The surface that the binder covers on its target, a NIPSNAP domain-containing protein, is formed mainly by a helix, a short loop and the strand that follows. The binder is a nanobody of 123 residues. All structures described here are computed models of the two proteins together, and all binding outcomes are predictions drawn from them rather than measurements.

Target sequence: MLVEQRTYWLKPGSVSTFLSLYEAEGLAIQAGALGRLLGYYFSETGDLNRVIQLWGFDSFEDRTRRKAILSGNPQWKSFVGRAGSMIERQSTELLTPAPFSPVS

Starting nanobody: EVQLLESGGGEVQPGGSLRLSCAASGFTLSSNVISWYRQAPGKQREWVSTILKSGSALYAESVKGRFTISRDNAKNTLYLQMSSLRAEDTAVYYCAKSRGSIIVFLPSDMDYWGQGTLVTVKP

Backbone model:
Amino acid sequence: MLVEQRTYWLKPGSVSTFLSLYEAEGLAIQAGALGRLLGYYFSETGDLNRVIQLWGFDSFEDRTRRKAILSGNPQWKSFVGRAGSMIERQSTELLTPAPFSPVS
Amino acid sequence: EVQLLESGGGEVQPGGSLRLSCAASGFTLSSNVISWYRQAPGKQREWVSTILKSGSALYAESVKGRFTISRDNAKNTLYLQMSSLRAEDTAVYYCAKSRGSIIVFLPSDMDYWGQGTLVTVKP
């Protein structure tokens, strides 16, 4: 399994607003397309105003296919249009689970 | 022992309505993330709807606006109210439990499944 970690750095003070909008309008679309949400977090310390997401995929090809389904979804594009102004920076990392990971 | 028992399936005309029930035992519904899945003949199981611990509801795009998931904590029972039914909704409907988080899993990631209840929308 591959794990994708996505990190958003949100505008100060927008974490609650972003999470509420995501739960209402984005979560079902993204999870339905990508298939496996492993965790969804916001920062308590360090670089504040971060949202950190973990997504699981069977392979690089599976990730490519599912990402294409997501990016082609009009309701997802609409959500991104409303939510994108709160995101100041983003990054993504692909990770391999260790053999003892709860999810591998 | 965790058990999930679906009921309320049957035959219905296009545009009709049905309410499915999933009686849960061995765990508390309000402390868990519970989902409805369906499997049409010759197809893989597909996700339909999830109710989160918070009570918030998530829906697949194909059923959004037509189906409503809910739960009755006193009866430890999950519901799926289906309306505006179409031929493509014909399937065996399952409730499924994952381990206590808001993670939406593929069917292969669910820990427990019910036996299923058949919904047939006549052509």

Numbering is sequential along each chain and follows no antibody scheme. Residues belong to the binder unless marked as the target's. Each variant is made from and compared with the baseline, the best design so far. The first baseline is the starting nanobody, which cannot be placed reliably on the target, so its contacts are unknown.

The binder is first altered by Val104Leu, in CDR3. Its predicted grip on the target stays about as it was, and the baseline is unchanged. Leu104 only grazes target Gly35, Leu37 and Leu38, so the larger side chain seems to add little here.

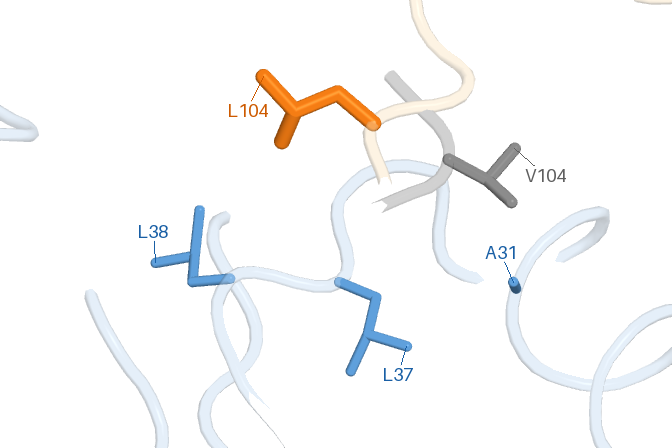
Val104Leu is shown with the old side chain in gray, the new one in orange, and target Ala31, Leu37 and Leu38 in blue. Dashes in these pictures mark polar contacts in a single prediction; the text counts only contacts that most of the models share.

Binding is next examined for Ser56Ile/Asp109Asn, in CDR2 and CDR3, and the predicted result is a loss relative to the baseline. The variant gives up a hydroxyl and a negative charge, but without a dependable pose the cause remains open.

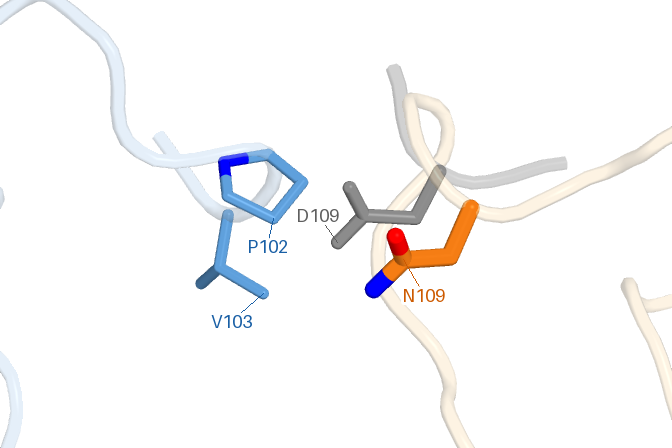
Asp109Asn is shown with target Pro102 and Val103, the old binder laid onto the new pose.

After Leu58Lys/Leu106Phe, which puts a charge in CDR2 and an aromatic ring in CDR3, the modeled interface is plausibly less stable. The binder's placement remains uncertain, and the two replacements cannot be judged separately.

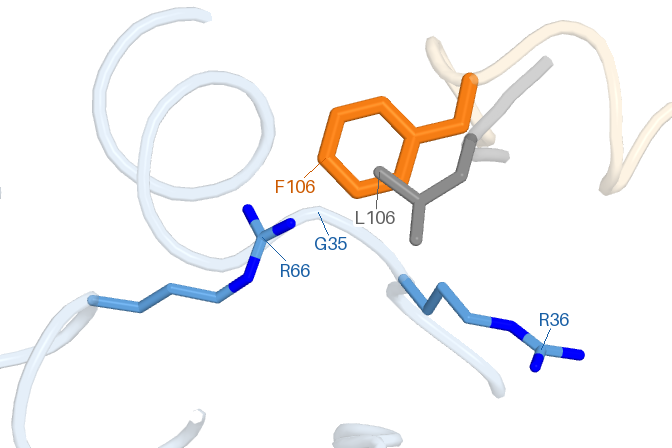
Leu106Phe is shown with target Gly35, Arg36 and Arg66.

The Leu58Arg variant changes the CDR2 position alone. It is predicted to bind less tightly than the baseline. No contacts can be assigned, although the result suggests that position 58 suits a nonpolar side chain better than a positive one.

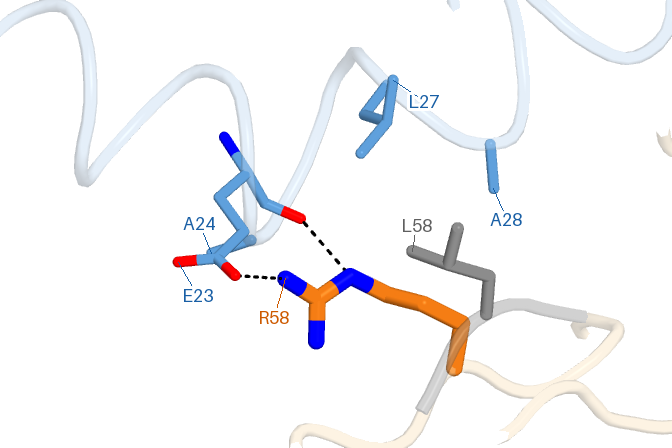
Leu58Arg is shown with target Glu23, Ala24, Leu27 and Ala28.

Ile102Leu moves the branch point of a CDR3 side chain. Seemingly, the variant's computed affinity is about the same, and the starting design remains the baseline. The pose is still unresolved and offers no explanation.

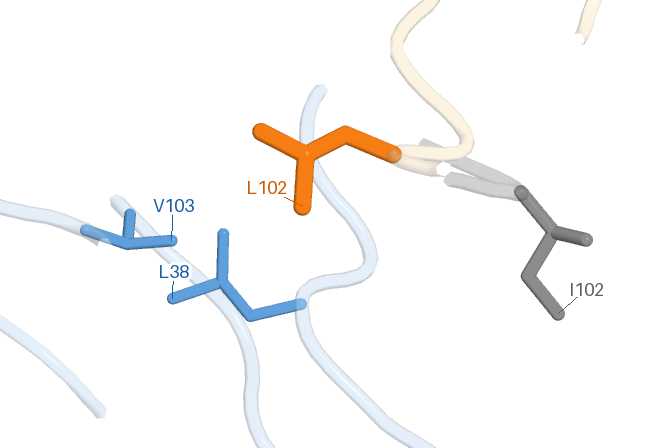
Ile102Leu is shown with target Leu38 and Val103, the old binder laid onto the new pose.

Phe105Leu exchanges a CDR3 ring for a smaller aliphatic side chain. In predicted binding, the variant outperforms the baseline and takes its place. The binder now has a defined pose, with Leu105 resting against target Ala31 and Gly32. These small residues leave the helix surface open to close approach, and leucine probably fits there more easily than phenylalanine.

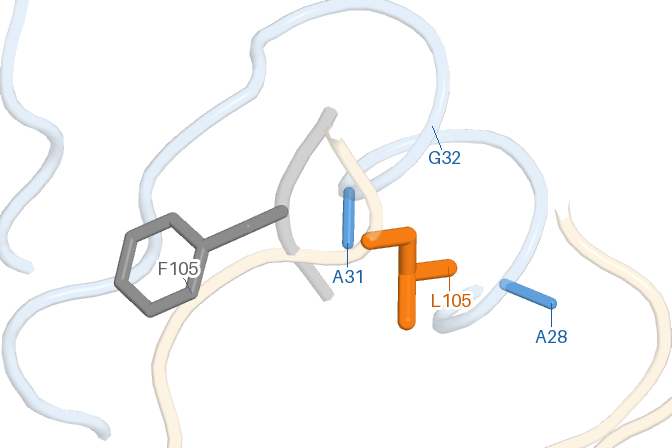
Phe105Leu is shown with target Ala28, Ala31 and Gly32, the old binder laid onto the new pose.

The binder is then altered by Ile102Gly/Leu106Phe. In the baseline, Ile102 brushes target Leu37 and Leu38, while Leu106 lies against target Gly35 and Arg66. The predicted grip is loosened, and the pose becomes uncertain again. Glycine may make CDR3 too flexible, or the ring may be too bulky at position 106.

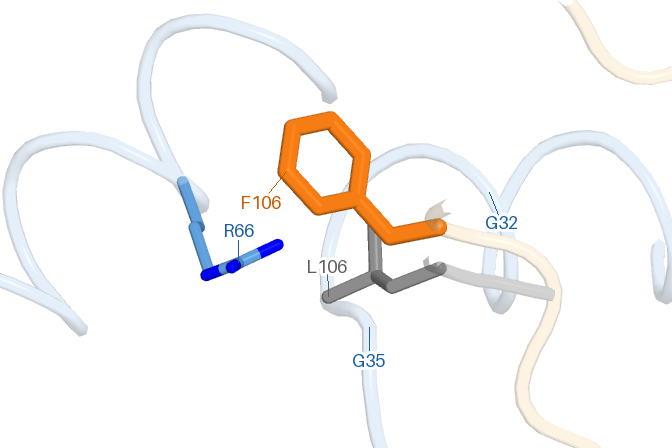
Leu106Phe is shown with target Gly32, Gly35 and Arg66.

Tyr59Ile/Leu106Thr replaces a CDR2 tyrosine that just reaches target Ala28, along with the leucine against target Gly35 and Arg66. The computed result for binding is a gain over the baseline, and both replacements are carried forward. Ile59 makes no lasting contact, while Thr106 sits against target Gly32 and Gly35. Ile102 gains packing against target Arg36, and Asp109 moves its salt bridge from target Arg36 to target Arg66, coming near the like charge of target Asp58. A compact threonine may suit the flat patch formed by the glycines, though this variant alone cannot apportion the credit.

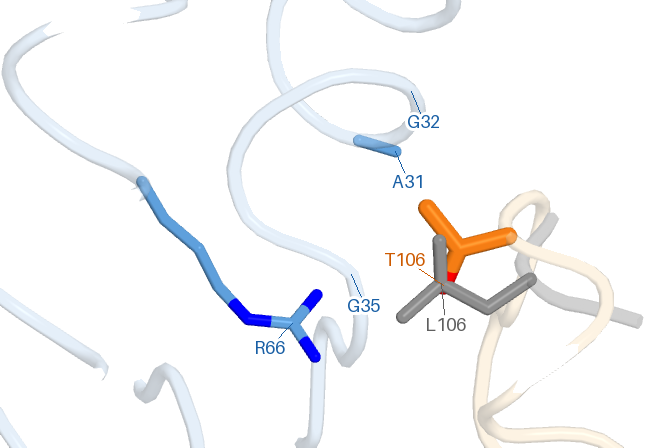
Leu106Thr is shown with target Ala31, Gly32, Gly35 and Arg66.

Thr106Leu restores leucine in place of the threonine on target Gly32 and Gly35, leaving Ile59 as it is. The modeled interface is plausibly less stable, so Thr106 stays. Leu106 keeps only the contact with target Gly35, Ile102 leaves target Arg36, and the Asp109 salt bridge returns to that arginine. Threonine itself therefore helps in this background, perhaps through the way it seats the whole loop.

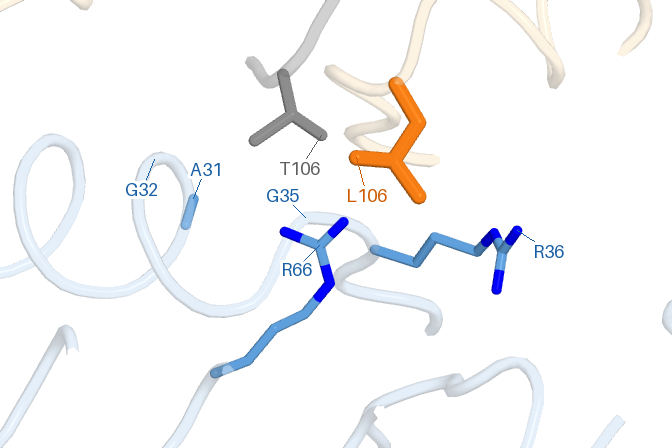
Thr106Leu is shown with target Ala31, Gly32, Gly35, Arg36 and Arg66.

Ile102Phe enlarges a side chain that lies against target Arg36 and Leu38. The complex is predicted to hold together less tightly than that of the baseline. Phe102 keeps target Leu38 and reaches target Val103, but gives up target Arg36, which Val104 now contacts. In this setting, the new packing apparently does not make up for what isoleucine provides.

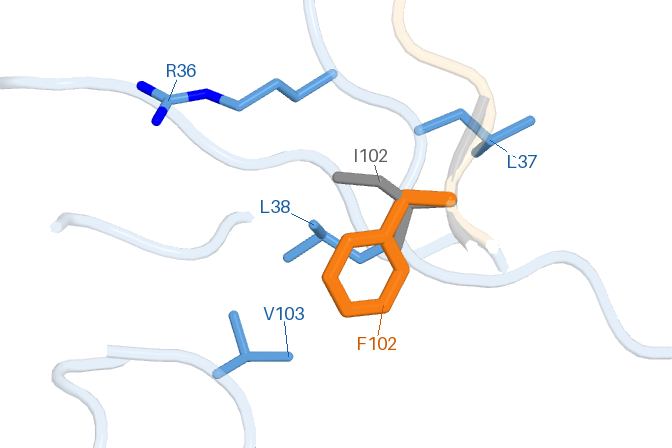
Ile102Phe is shown with target Arg36, Leu37, Leu38 and Val103.

Val33Ile/Ser101Arg/Ile102Phe replaces the same isoleucine together with a CDR1 valine and a CDR3 serine, neither of which is in regular contact with the target. The variant's predicted affinity is seemingly lower than the baseline's. Ile33 and Arg101 find no steady partner, and Phe102 again meets target Leu38 and Val103. Thr106 loses target Gly32 and Gly35, and Asp109 switches from target Arg66 to target Arg36. Poorer seating of CDR3 is a possible cause.

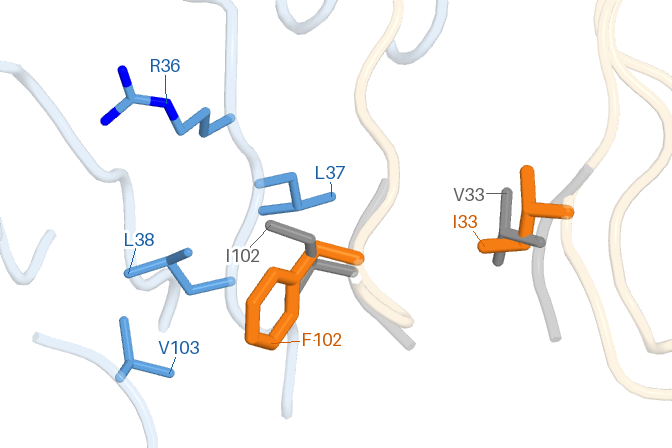
Ile102Phe and Val33Ile are shown with target Arg36, Leu37, Leu38 and Val103.

Leu58Met/Val104Leu/Thr106Leu changes the leucine on target Leu27 and Ala28, the valine that skims target Gly35 and Arg36, and the threonine on target Gly32 and Gly35. This set outperforms the baseline in predicted binding, and all three replacements are carried forward. Met58 keeps the same helix contacts, Leu104 settles against target Arg36, and Leu106 covers target Gly35, Arg36 and Arg66. The framework also engages: Trp47 meets target Gly32, and Glu61 lies against target Gln75 and hydrogen-bonds to target Asn73. Ile102 releases target Arg36, Leu105 releases target Ala28, and Asp109 is no longer near target Asp58.

Arginine has a nonpolar stretch beneath its charged tip, and the two leucines plausibly bury it together. Since Val104Leu alone is neutral and Thr106Leu alone unfavorable in earlier backgrounds, the gain may depend on the combination, and no single replacement can be credited.

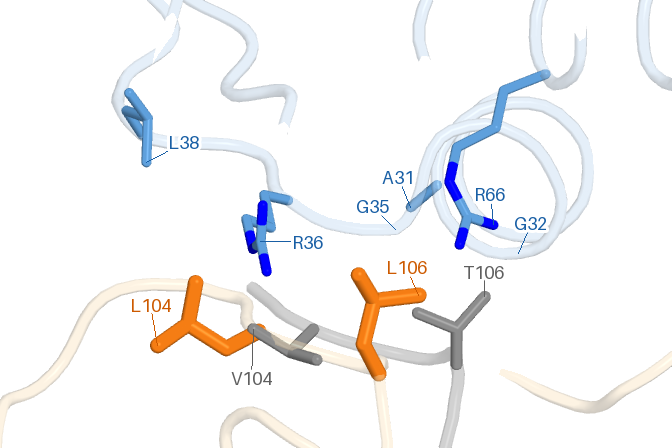
Thr106Leu and Val104Leu are shown with target Ala31, Gly32, Gly35, Arg36, Leu38 and Arg66.

The binder is next altered by Ile103Val/Asp109Ile. Ile103 lies against target Leu37 and shares a backbone hydrogen bond with it, while Asp109 rests on target Arg36 and forms a salt bridge there. The predicted grip is greatly loosened, and no reliable pose remains. Loss of the charge pair, reduced packing on the strand, or both could be responsible.

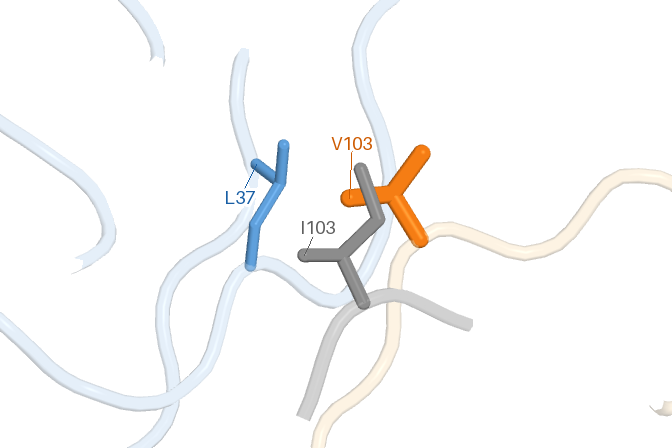
Ile103Val is shown with target Leu37.

Binding is examined for Ile103Met, which changes only the residue paired with target Leu37. The predicted result is a large loss relative to the baseline. Met103 retains both the backbone hydrogen bond and the packing, so the local contacts do not explain it. Farther away, Trp47 loses target Gly32 and Glu61 loses its bond to target Asn73. Isoleucine is β-branched and favors an extended backbone, and it may position the binder more firmly than flexible methionine.

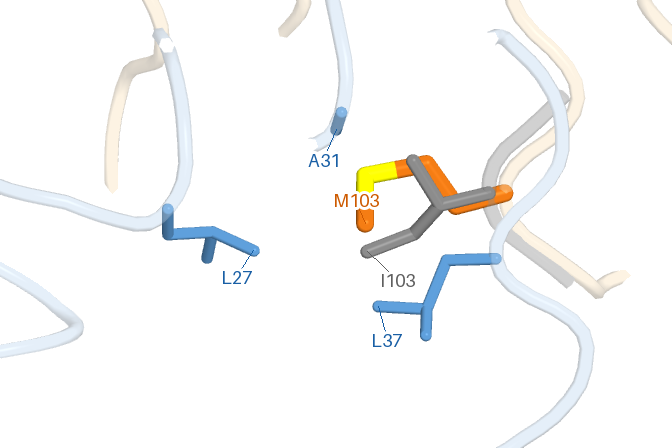
Ile103Met is shown with target Leu27, Ala31 and Leu37.

Leu52Asp/Leu106Tyr/Asp109Gly replaces a CDR2 leucine that lightly touches target Leu27, the leucine covering target Gly35, Arg36 and Arg66, and the aspartate paired with target Arg36. The modeled interface is plausibly far less stable, and the binder can no longer be placed with confidence. A charge near a nonpolar residue, a bulky ring and a missing salt bridge could each contribute.

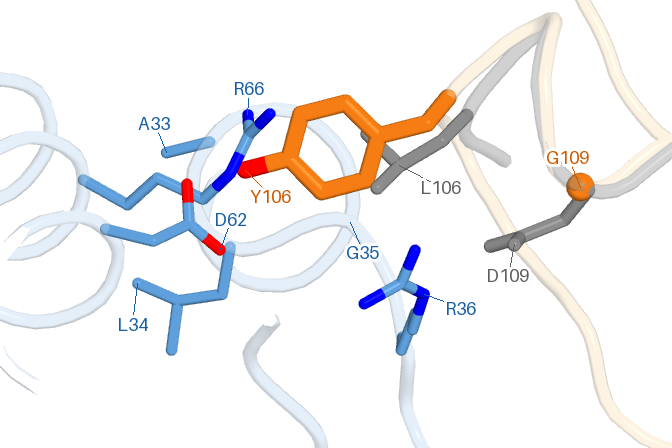
Leu106Tyr and Asp109Gly are shown with target Ala33, Leu34, Gly35, Arg36, Asp62 and Arg66, the variant laid onto the earlier design's pose.

Leu104Ile swaps the leucine against target Arg36 for its isomer. The variant is predicted to bind far less tightly than the baseline. Ile104 makes only glancing contact with target Gly35 and Arg36, much as valine does, and Glu61 loses its bond to target Asn73. In this pose, a side chain that branches farther from the backbone appears better able to reach along the arginine.

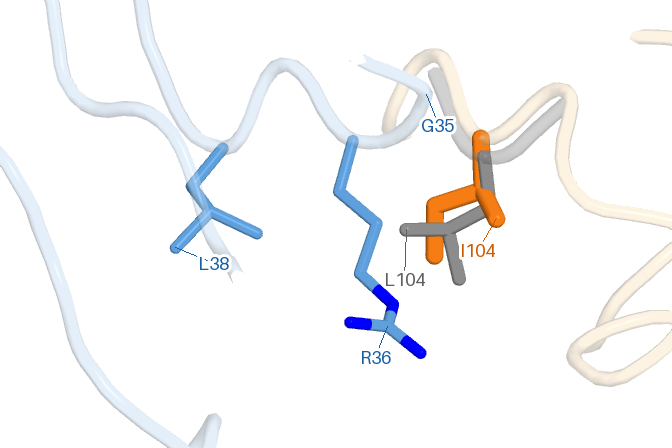
Leu104Ile is shown with target Gly35, Arg36 and Leu38.

Ile103Phe/Leu105Gln/Leu106Asn changes the middle of CDR3. Ile103 pairs with target Leu37, Leu105 rests on target Ala31 and shares a backbone hydrogen bond with target Gly35, and Leu106 covers target Gly35, Arg36 and Arg66. Seemingly, the computed affinity is far lower than the baseline's. The new contacts cannot be determined, but a large ring and two polar amides probably disrupt a closely fitted aliphatic surface.

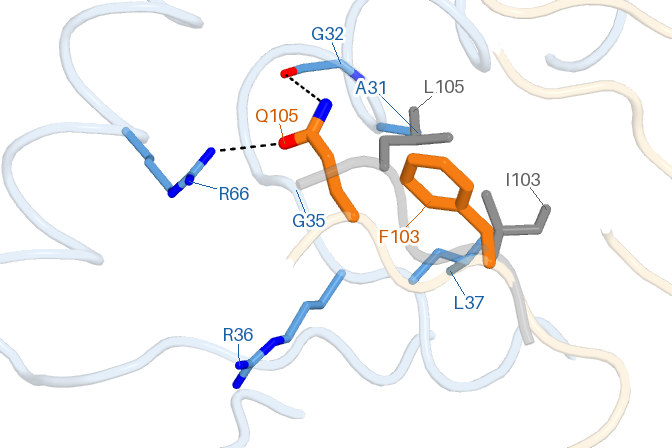
Ile103Phe and Leu105Gln are shown with target Ala31, Gly32, Gly35, Arg36, Leu37 and Arg66.

Ile102Phe is made again, now in a baseline where Ile102 lies against target Leu38 alone. The variant outperforms the baseline in predicted binding and is kept. Phe102 spans target Leu38 and Val103, although Glu61 loses its bond to target Asn73 and Arg99 approaches the like charge of target Arg36. The ring has the same partners as in the earlier, unfavorable variants. The likely difference is that position 102 now has no contact with target Arg36 to give up, since Leu104 and Leu106 cover that residue.

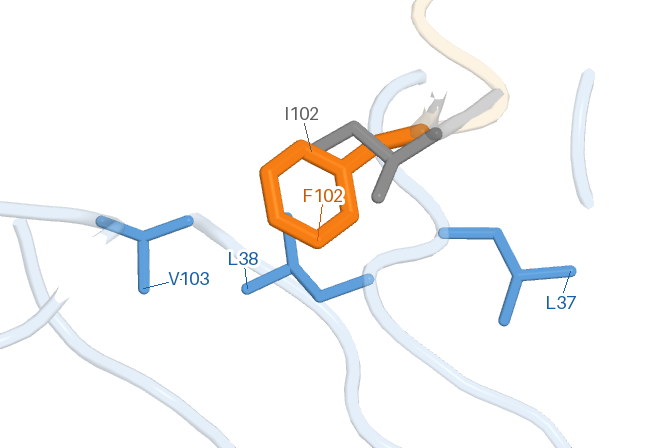
Ile102Phe is shown with target Leu37, Leu38 and Val103.

This variant is the best design overall, with a confidently modeled interface and far better predicted binding than the starting nanobody. It carries Leu58Met/Tyr59Ile/Ile102Phe/Val104Leu/Phe105Leu, position 106 having returned to its original leucine.

Final nanobody: EVQLLESGGGEVQPGGSLRLSCAASGFTLSSNVISWYRQAPGKQREWVSTILKSGSAMIAESVKGRFTISRDNAKNTLYLQMSSLRAEDTAVYYCAKSRGSFILLLPSDMDYWGQGTLVTVKP

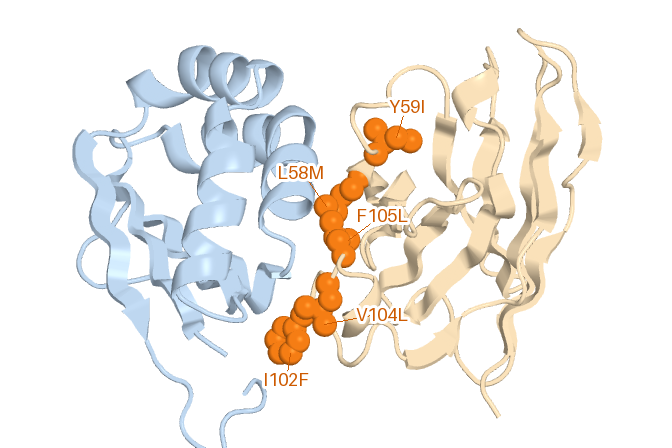
The whole final complex is shown with the target in pale blue, the binder in pale orange, and the side chains that differ from the start as orange spheres.

Against this target, the predictions favor a nonpolar CDR3 segment at positions 102 to 106, held by backbone hydrogen bonds from Ile103 to target Leu37 and from Leu105 to target Gly35. Shape matters within it: isoleucine is preferred at 103, leucine at 104 against target Arg36, and leucine at 105 against target Ala31. Positions 102 and 106 depend on their background. Isoleucine and threonine do better there alongside Leu58 and Val104, whereas the best design, with Met58 and Leu104, uses phenylalanine and leucine. Around this core, Asp109 forms a salt bridge with target Arg36, nonpolar Met58 and Trp47 cover the helix, Ser56 hydrogen-bonds to target Glu23, and Glu61 lies against target Ile29 and Gln75.

The predictions disfavor methionine at 103, isoleucine at 104, phenylalanine at 105 and a positive charge at 58. Aromatic residues at 106 and removal of the Asp109 charge also appear only in variants predicted to bind worse, though always alongside other replacements.